# Shaping a nanobody against a Deinococcus nucleotide hydrolase

The target is oxidized purine nucleoside triphosphate hydrolase from Deinococcus, or possibly one domain of it: MREVVLCFPVRGHEVLLGHKKTGFGKGNTVGLGGGIEPGETPEQAAIRELHEESGLVGLPESLTHLGQVTFLFPTRENWDMRVQLFVLGAWKGEPVETTEIRPEWFPLDRIPFDRMWDDSKHWLPRVLVGEALDVLATYQEDLSKVDIQVIPRGLPSGS

The starting binder is a 124-residue nanobody: EVQLVESGGGLVQPGGSLRLSCAASGRSVSDFTMGWYRQAPGKGRELVAGISRLLDFRGYADSVKGRFTISRDNAKNTLYLQMNSLRPEDTAVYYCAFSDNYVVFLGPGLYDYWGQGTLVTVSS

Here is the predicted structure of the unmutated complex.
């Protein structure tokens, strides 16, 4: 199973997301992130991927781990992944567009779920208010249908 | 100007209960994400419980879960912390904190308004 992170910078009433221009999930709005590299902690991966995809230099002390989403694709070989979820409170710099992703700020109450993977509406708003969750999302072949289970964990540990 | 005033601290025996109050003035408590922080001697501030402005999510630190209850009374413009089954390790100065932010967990630096604190001592 591939190990992945997503990082969600939050300021005031807004979250930074990205329009995916290439690769897996092209055309969707997604969180900023990617694979965890050998020897890397999930926190290190979140900060590195945020910088690569947006130019932002996240302050590690402002990361909060808010659980995970396990994605299962029974009809797609090697697509399964476990995603660690982080909210980020502080950073240096301004978001910049790359060839792979265009970062964009969205109000927390106007997240563009119609342009996101169908699982996102079931967990993202809760994570963005600080609720830790364990999520299982099982996608069907056409990818427009998802079975989702959400297990609340409350506030994150070690805050 | 928003001002927060805590009350309800004191000396209590282990197993006892206290109710902390945080009276707000200037703006409605319903406009804020709110939290109770505590600081024991020689320690940093830790979030004990929080209420999110959005979705009315209420969360508790593992160390107090099942013993403490956060609540608010909009008519009295007051935030509460009911503390039951108190233990010596709950001894701390307790602070209420309010933020215009929607997120309960972004650390104490992102809370805009703080009370002066109320001391809770749990000792036999």
């Amino acid at each position: 199973m591939r190990e992945v992170v997503l990082c969600f910078p939050v300021r005031g009433h807004e979250v930074l997301l990205g329009h995916k221009k290439t690769g897996f999930g092209k055309g969707n709005t997604v969180g900023l992130g990617g694979g965890i590299e050998p020897g890397e902690t999930p926190e290190q991966a979140a900060i590195r991927e945020l910088h690569e995809e947006s130019g932002l230099v996240g302050l590690p002390e402002s990361l909060t781990h808010l659980g995970q989403v396990t994605f299962l694709f029974p009809t797609r070989e090697n697509w399964d992944m476990r995603v660690q979820l982080f909210v980020l409170g502080a950073w240096k710099g301004e978001p910049v567009e790359t060839t792979e992703i265009r970062p964009e700020w969205f109000p927390l109450d106007r997240i563009p779920f119609d342009r996101m993977w169908d699982d996102s509406k079931h967990w993202l708003p809760r994570v963005l208010v600080g609720e830790a969750l364990d999520v299982l999302a099982t996608y069907q072949e056409d990818l427009s249908k998802v079975d989702i289970q959400v297990i609340p964990r409350g506030l994150p540990s070690g805050s | 100007e928003v001002q927060l005033v805590e009350s309800g601290g004191g000396l209590v025996q282990p197993g006892g209960s206290l109710r902390l109050s945080c009276a707000a003035s200037g703006r409605s408590v319903s406009d804020f994400t709110m939290g109770w922080y505590r600081q024991a001697p020689g320690k940093g501030r830790e979030l004990v419980a929080g209420i999110s402005r959005l979705l009315d999510f209420r969360g508790y630190a593992d160390s107090v879960k099942g013993r403490f209850t956060i609540s608010r009374d909009n008519a009295k413009n007051t935030l509460y912390l009911q503390m039951n089954s108190l233990r010596p390790e709950d001894t701390a100065v307790y602070y209420c904190a309010f933020s215009d932010n929607y997120v309960v967990f972004l650390g104490p630096g992102l809370y805009d308004y703080w009370g002066q604190g109320t001391l809770v001592t749990v000792s036999s």

The target surface to keep in view combines strand residues such as Val10 and Val87, helical residues including Glu61, Ser62, Leu128 and Val129, and loops around Gly12, Gly89, Gly130 and Leu155. Numbering is sequential along each chain and follows no antibody scheme. All structures and binding changes here come from computational modelling of the interface, not from measurement.

## Position 57 in CDR2

The first design puts threonine in place of the binder's Phe57. The starting nanobody has no reliable placement on the target, so the ring has no assignable contacts. In the prediction, threonine appears to impair binding. This variant cannot be placed either, leaving no contacts to explain the result, and the starting sequence remains the current lead.

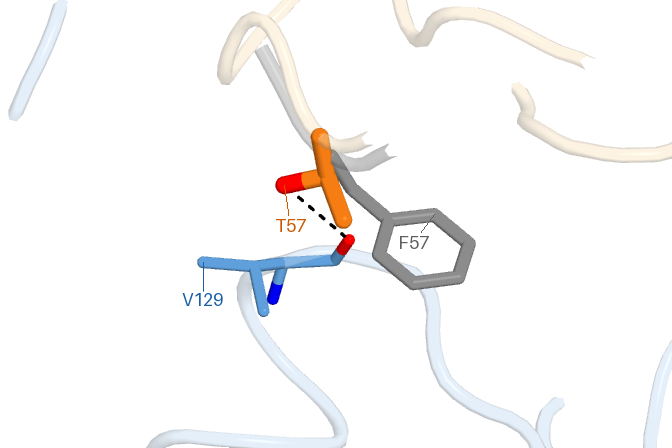
Threonine in place of Phe57 near target Val129, with the old binder laid onto the new pose, the old side chain gray, the new one orange and the target blue. The close-ups each come from a single predicted structure, whose polar contacts are dashed; some don't hold up in repeat predictions, and the text doesn't count them.

Next comes arginine in place of the same Phe57, a flexible, charged side chain for a nonpolar ring. This mutation is expected to weaken the complex. Again no dependable binding geometry emerges to suggest why, and phenylalanine stays.

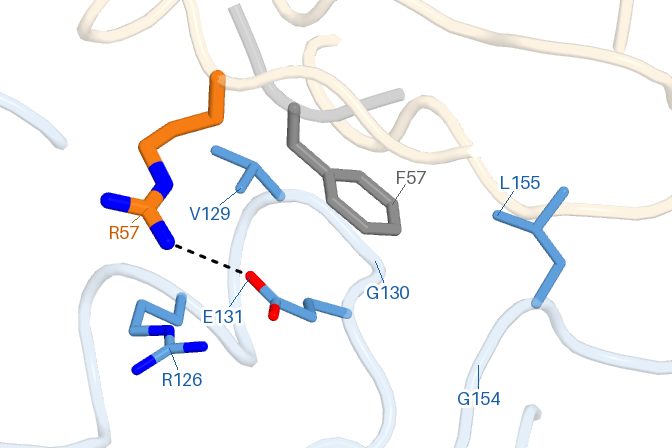
Arginine in place of Phe57, with target Arg126, Val129, Glu131 and Leu155.

## CDR3 and its neighbours

Three binder mutations now come together: aspartate in place of Leu55 in CDR2, and tyrosine in place of Phe105 and valine in place of Leu106 in CDR3. None of the old residues has a defined partner. The predicted consequence is that binding improves greatly, and this design becomes the current lead.

The nanobody now has a definite seat. Its Tyr105 rests against target Val87 and Gly89, and its Val106 against target Pro156 and Gly158, while Asp55 makes no persistent contact. The CDR3 pair may supply a better fit, but I cannot divide the credit among the three.

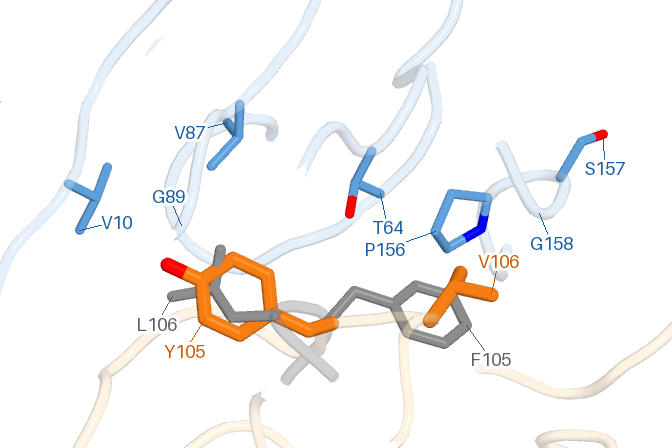
Tyrosine in place of Phe105 and valine in place of Leu106, with target Val87, Gly89, Pro156 and Gly158.

On that background, the next design has methionine in place of Tyr102 and asparagine in place of Gly107. The tyrosine lies against target Gly12, His13 and Leu108, and the glycine has no steady partner. The way I read the prediction, the pair is a large gain for binding, and both mutations carry forward.

Met102 nestles among target Val10, His13, Glu14, Leu108 and Leu128, and forms a main-chain hydrogen bond with target Gly12. Asn107 hydrogen-bonds to the backbone of target Glu61, and binder Arg53 now leans on target His13 and hydrogen-bonds to it. In exchange, binder Tyr105, Val106 and Leu110 lose their packing against target Val87, Gly158 and Gly89, respectively. Flexible methionine probably reaches nonpolar surface that a rigid ring cannot, though this design does not separate its contribution from the asparagine's.

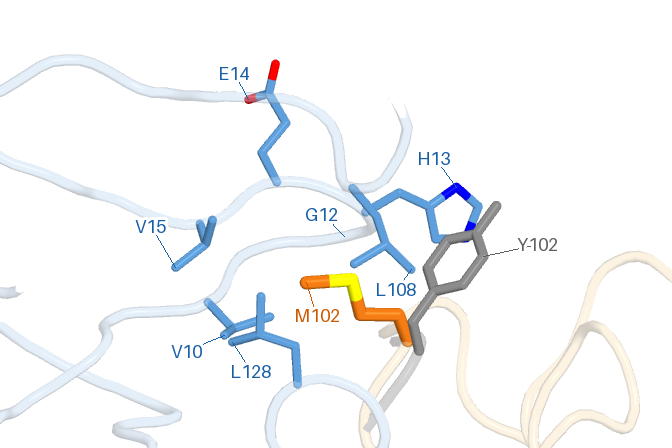
Methionine in place of Tyr102, with target Val10, Gly12, His13, Leu108 and Leu128.

Further along CDR3, phenylalanine goes in place of Leu110, which only grazes target Ser62. By the calculation, this appears to boost binding, and the design becomes the current lead. Phe110 lies against target Ser62 and Gly89, although binder Asn107 loses its hydrogen bond to target Glu61. Such small target residues plausibly leave a shallow surface that a flat ring covers better than leucine does.

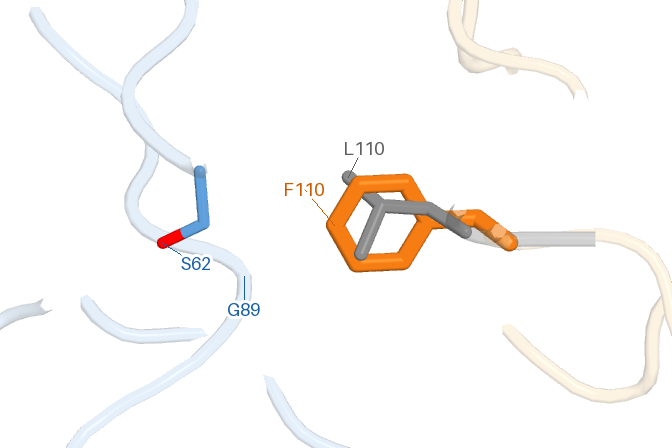
Phenylalanine in place of Leu110, with target Ser62 and Gly89.

The following design has histidine in place of Ser52 and methionine in place of Tyr105. The serine sits against target Val129, while the tyrosine skims target Val10, Thr64, Val87, Leu88 and Gly89. Against the target, this form is predicted to perform far worse than the current lead, and it is dropped. It has no trustworthy placement. Histidine may crowd a spot sized for serine, or the tyrosine ring may matter more than its light contacts suggest.

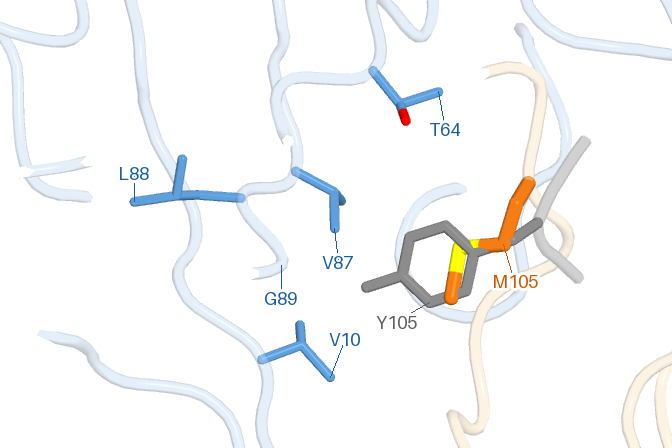
Methionine in place of Tyr105, with target Val10, Thr64, Val87, Leu88 and Gly89.

Another design combines leucine in place of Phe57, asparagine in place of Tyr105 and isoleucine in place of Val106. In the current lead, Phe57 covers target Val129, Gly130, Glu131, Gly154 and Leu155, Tyr105 makes its glancing contacts, and Val106 meets target Pro156. As modelled, the combination appears to impair binding severely. No clear binding mode survives. Removing two aromatic rings at once is a plausible cause, but no single mutation can be blamed.

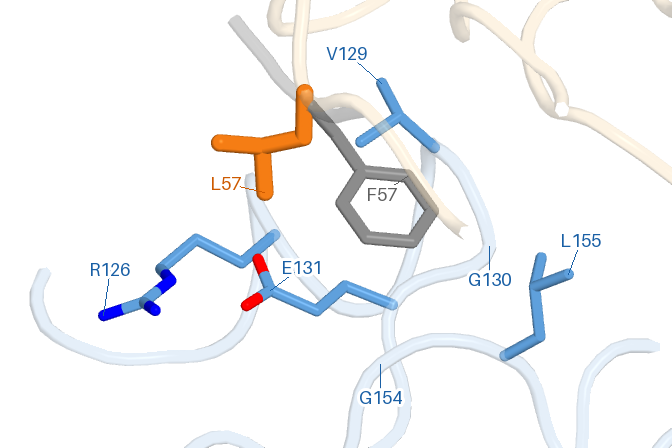
Leucine in place of Phe57, with the variant laid onto the earlier pose beside target Val129, Gly130, Gly154 and Leu155.

Then glycine returns in place of Asn107, which by now only brushes target Glu61. Note that this reversion alone is expected to weaken the complex greatly, so asparagine stays. The nanobody loses its defined position, which so faint a contact does not explain. Glycine may make CDR3 too flexible, although an earlier lead docked with glycine here, so any such effect would depend on the rest of the loop.

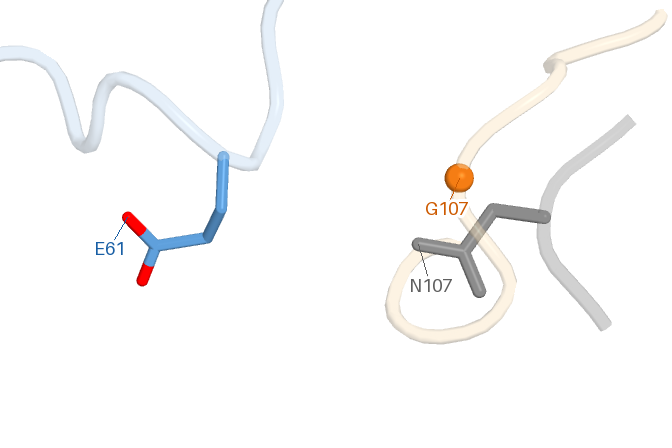
Glycine in place of Asn107, with target Glu61.

## The patch around target Val129 and Leu155

The next design puts tyrosine in place of both Phe57 and Val104. The phenylalanine spans this patch, and the valine's backbone hydrogen-bonds to that of target Val129. The computed consequence is that binding worsens sharply. The variant cannot be placed with any certainty. Either the added hydroxyl at 57 or the extra bulk at 104 could be responsible.

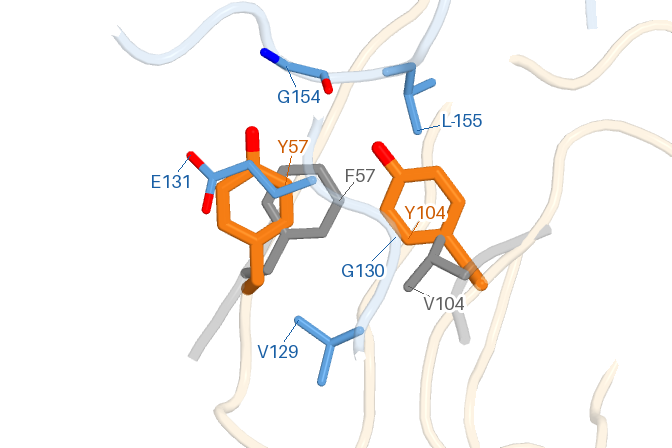
Tyrosine in place of Phe57 and Val104, with the variant laid onto the earlier pose beside target Val129, Gly130 and Leu155.

Tyrosine in place of Phe57 then appears alone, changing the ring on that patch by just a hydroxyl. As I see it, the prediction is a large loss for binding. A dependable docking geometry is again missing, and this time one mutation is enough. I suspect the ring fits closely against target Gly130 and Gly154, leaving a hydroxyl without room or a suitable partner.

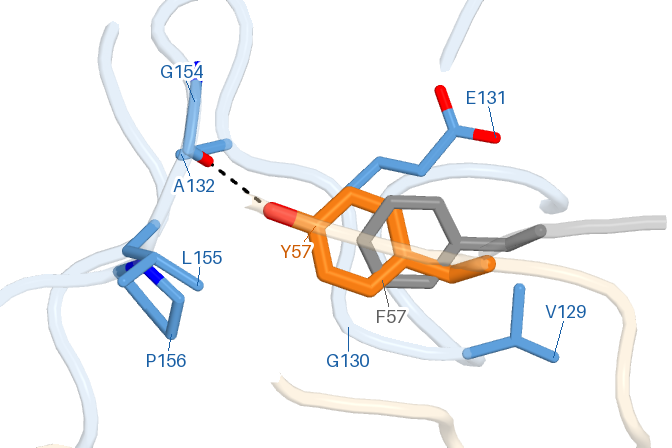
Tyrosine in place of Phe57, with target Val129 to Ala132 and Gly154 to Pro156.

Leucine in place of Phe57 is now paired with glutamate in place of Val104, again altering two binder residues that meet target Val129. Per the modelling, the pair appears to compromise binding badly, and the current lead stands. There is no credible complex to inspect. Leucine may cover the patch less well than a flat ring, and glutamate may bring a charge too near nonpolar surface.

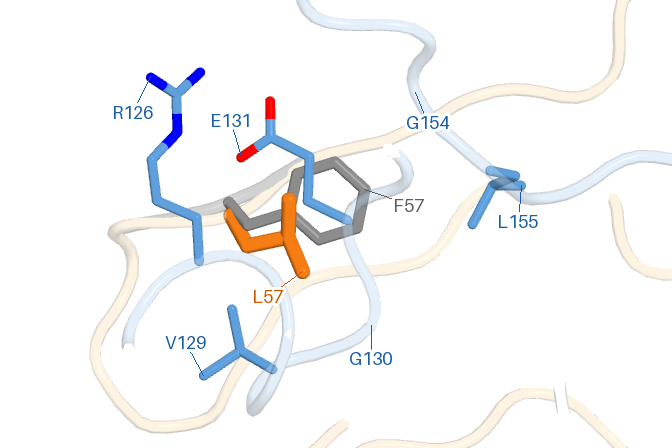
Leucine in place of Phe57, with the variant laid onto the earlier pose beside target Arg126, Val129, Glu131 and Leu155.

Next door in CDR2, glycine goes in place of Asp56, which has only a light contact with target Val129. This form is predicted to perform far worse than the current lead. Gly56 makes no lasting contact, and over in CDR3, Met102 loses its packing with target Val10 and Glu14 and its backbone hydrogen bond to target Gly12. The aspartate may therefore support a loop shape or orientation that keeps the methionine seated.

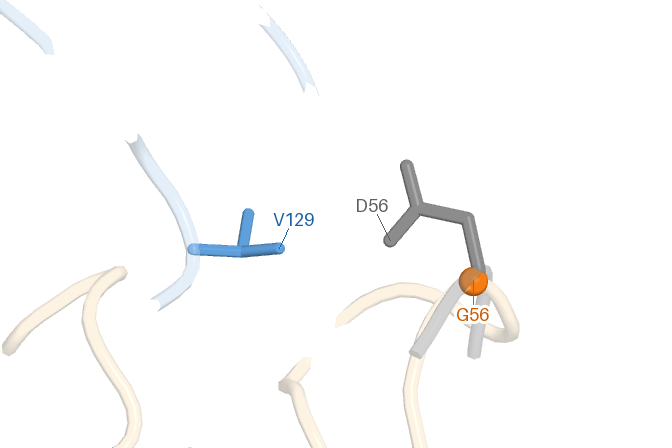
Glycine in place of Asp56, with target Val129.

Another design carries alanine in place of Arg53, isoleucine in place of Val104 and leucine in place of Tyr105. In the current lead, the arginine only grazes target His13, the valine makes its backbone bond to target Val129, and the tyrosine skims the surface around target Val87. In the model, these mutations appear to impair binding greatly.

Ile104 keeps the backbone bond and adds packing with target Leu155. Ala53 has no steady partner, and Leu105 brushes target Thr64, Val87 and Gly89. Binder Leu54 gains contact with target Leu108 and Val129, and binder Asp55 with that same valine. However, Phe57 loses its packing against target Gly130 and Leu155, and Met102 against target Val10. The new contacts seem not to repay the disturbance of those two anchors.

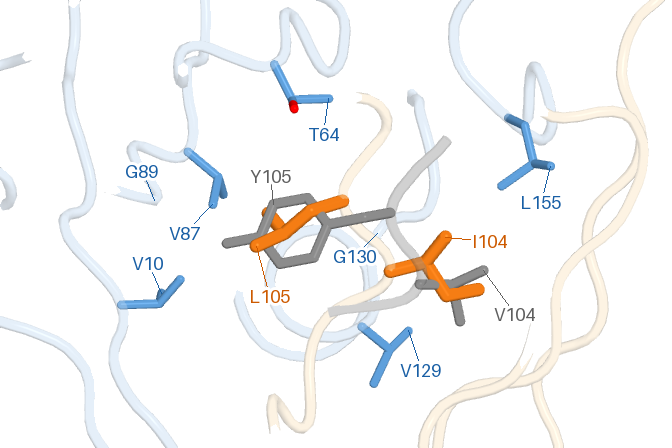
Isoleucine in place of Val104 and leucine in place of Tyr105, with target Thr64, Val87, Gly89, Val129 and Leu155.

An all-aromatic set follows: tyrosine in place of Phe57, phenylalanine in place of Tyr105 and tyrosine in place of Val106. On the target, the old residues respectively cover the Val129 patch, graze the Val87 region and meet Pro156. The set is expected to weaken the complex greatly. No reliable placement remains. Tyrosine at 57 does as much alone, so this says little about the other two mutations.

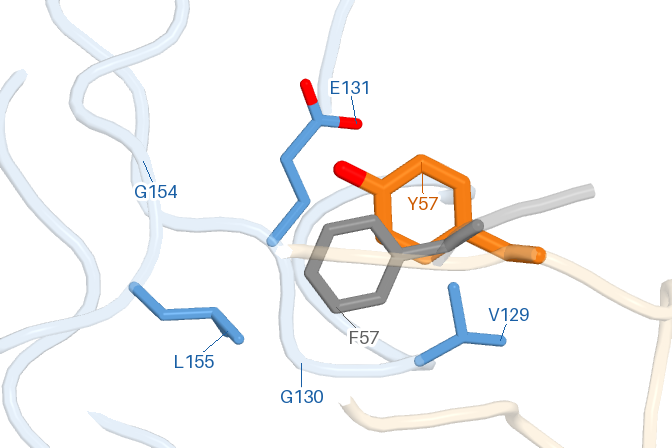
Tyrosine in place of Phe57, with target Val129, Gly130, Glu131, Gly154 and Leu155.

Histidine in place of Phe57 comes with isoleucine in place of Gly59. Both old residues reach target Leu155, the ring closely and the glycine only marginally. The predicted consequence is much worse binding. The nanobody again has no settled position. Histidine is smaller and more polar than phenylalanine, while isoleucine adds bulk where there was no side chain, and either could spoil the fit.

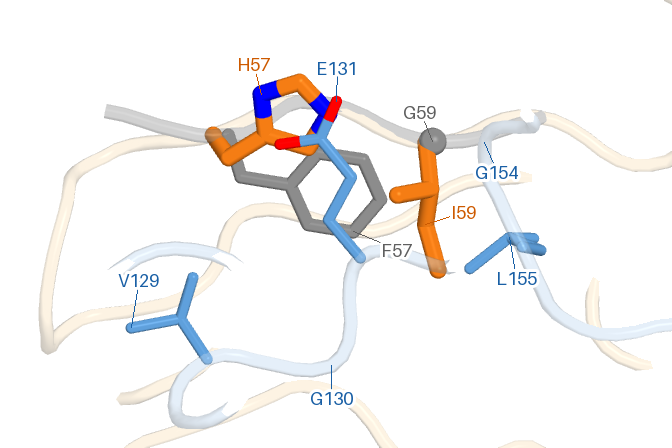
Histidine in place of Phe57 and isoleucine in place of Gly59, with the variant laid onto the earlier pose beside target Val129, Gly154 and Leu155.

A further design has arginine in place of Gly59, glutamate in place of Asp100 and alanine in place of Val106. The glycine and aspartate lightly touch target Leu155 and Gly12, respectively, and the valine rests on target Pro156. I read the computed result as a large loss for binding. No convincing complex forms in the model. Crowding at 59 would fit both designs that change this position, but neither isolates it, and alanine also offers less surface to the proline.

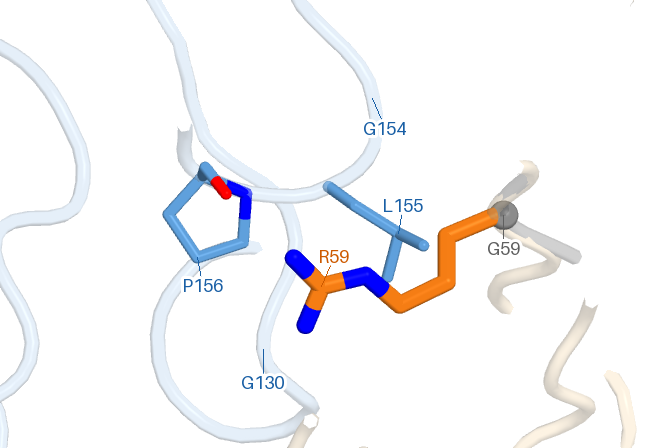
Arginine in place of Gly59, with the variant laid onto the earlier pose beside target Gly130, Gly154, Leu155 and Pro156.

## The interface as a whole

The best design is the one that introduces Phe110, and it also carries Asp55, Met102, Tyr105, Val106 and Asn107. It is predicted to bind far better than the start, through a confidently modelled interface.

Its sequence is: EVQLVESGGGLVQPGGSLRLSCAASGRSVSDFTMGWYRQAPGKGRELVAGISRLDDFRGYADSVKGRFTISRDNAKNTLYLQMNSLRPEDTAVYYCAFSDNMVVYVNPGFYDYWGQGTLVTVSS

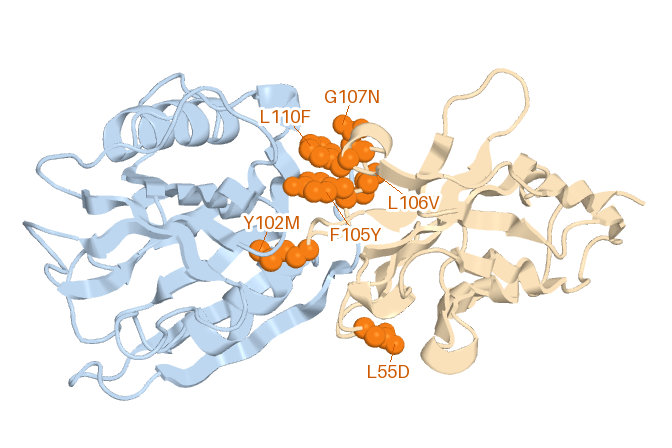
The whole final complex, with the target pale blue, the binder pale orange and the side chains that differ from the start as orange spheres.

The predictions favor two nonpolar anchors on the binder. One is phenylalanine at 57, lying across the target's Val129 to Glu131 and Gly154 to Leu155 segments. The other is a flexible methionine at 102, reaching target Val10, Leu108 and Leu128, although that mutation is never tested alone. Backbone hydrogen bonds join binder Met102 and Val104 to target Gly12 and Val129, respectively.

Around these anchors, the favored binder has phenylalanine at 110 over target Ser62 and Gly89, valines at 103 and 106 against target Val10 and Pro156, a small serine at 52 beside target Val129, and framework Leu47 against target Leu155. It keeps Asp56 and Asn107 despite their faint contacts, since glycine at either position brings a large predicted loss.

The predictions argue against replacing Phe57, even with tyrosine. More tentatively, because the evidence comes from combined mutations, they also disfavor added bulk at binder positions 52, 59 and 104, and loss of the ring at 105.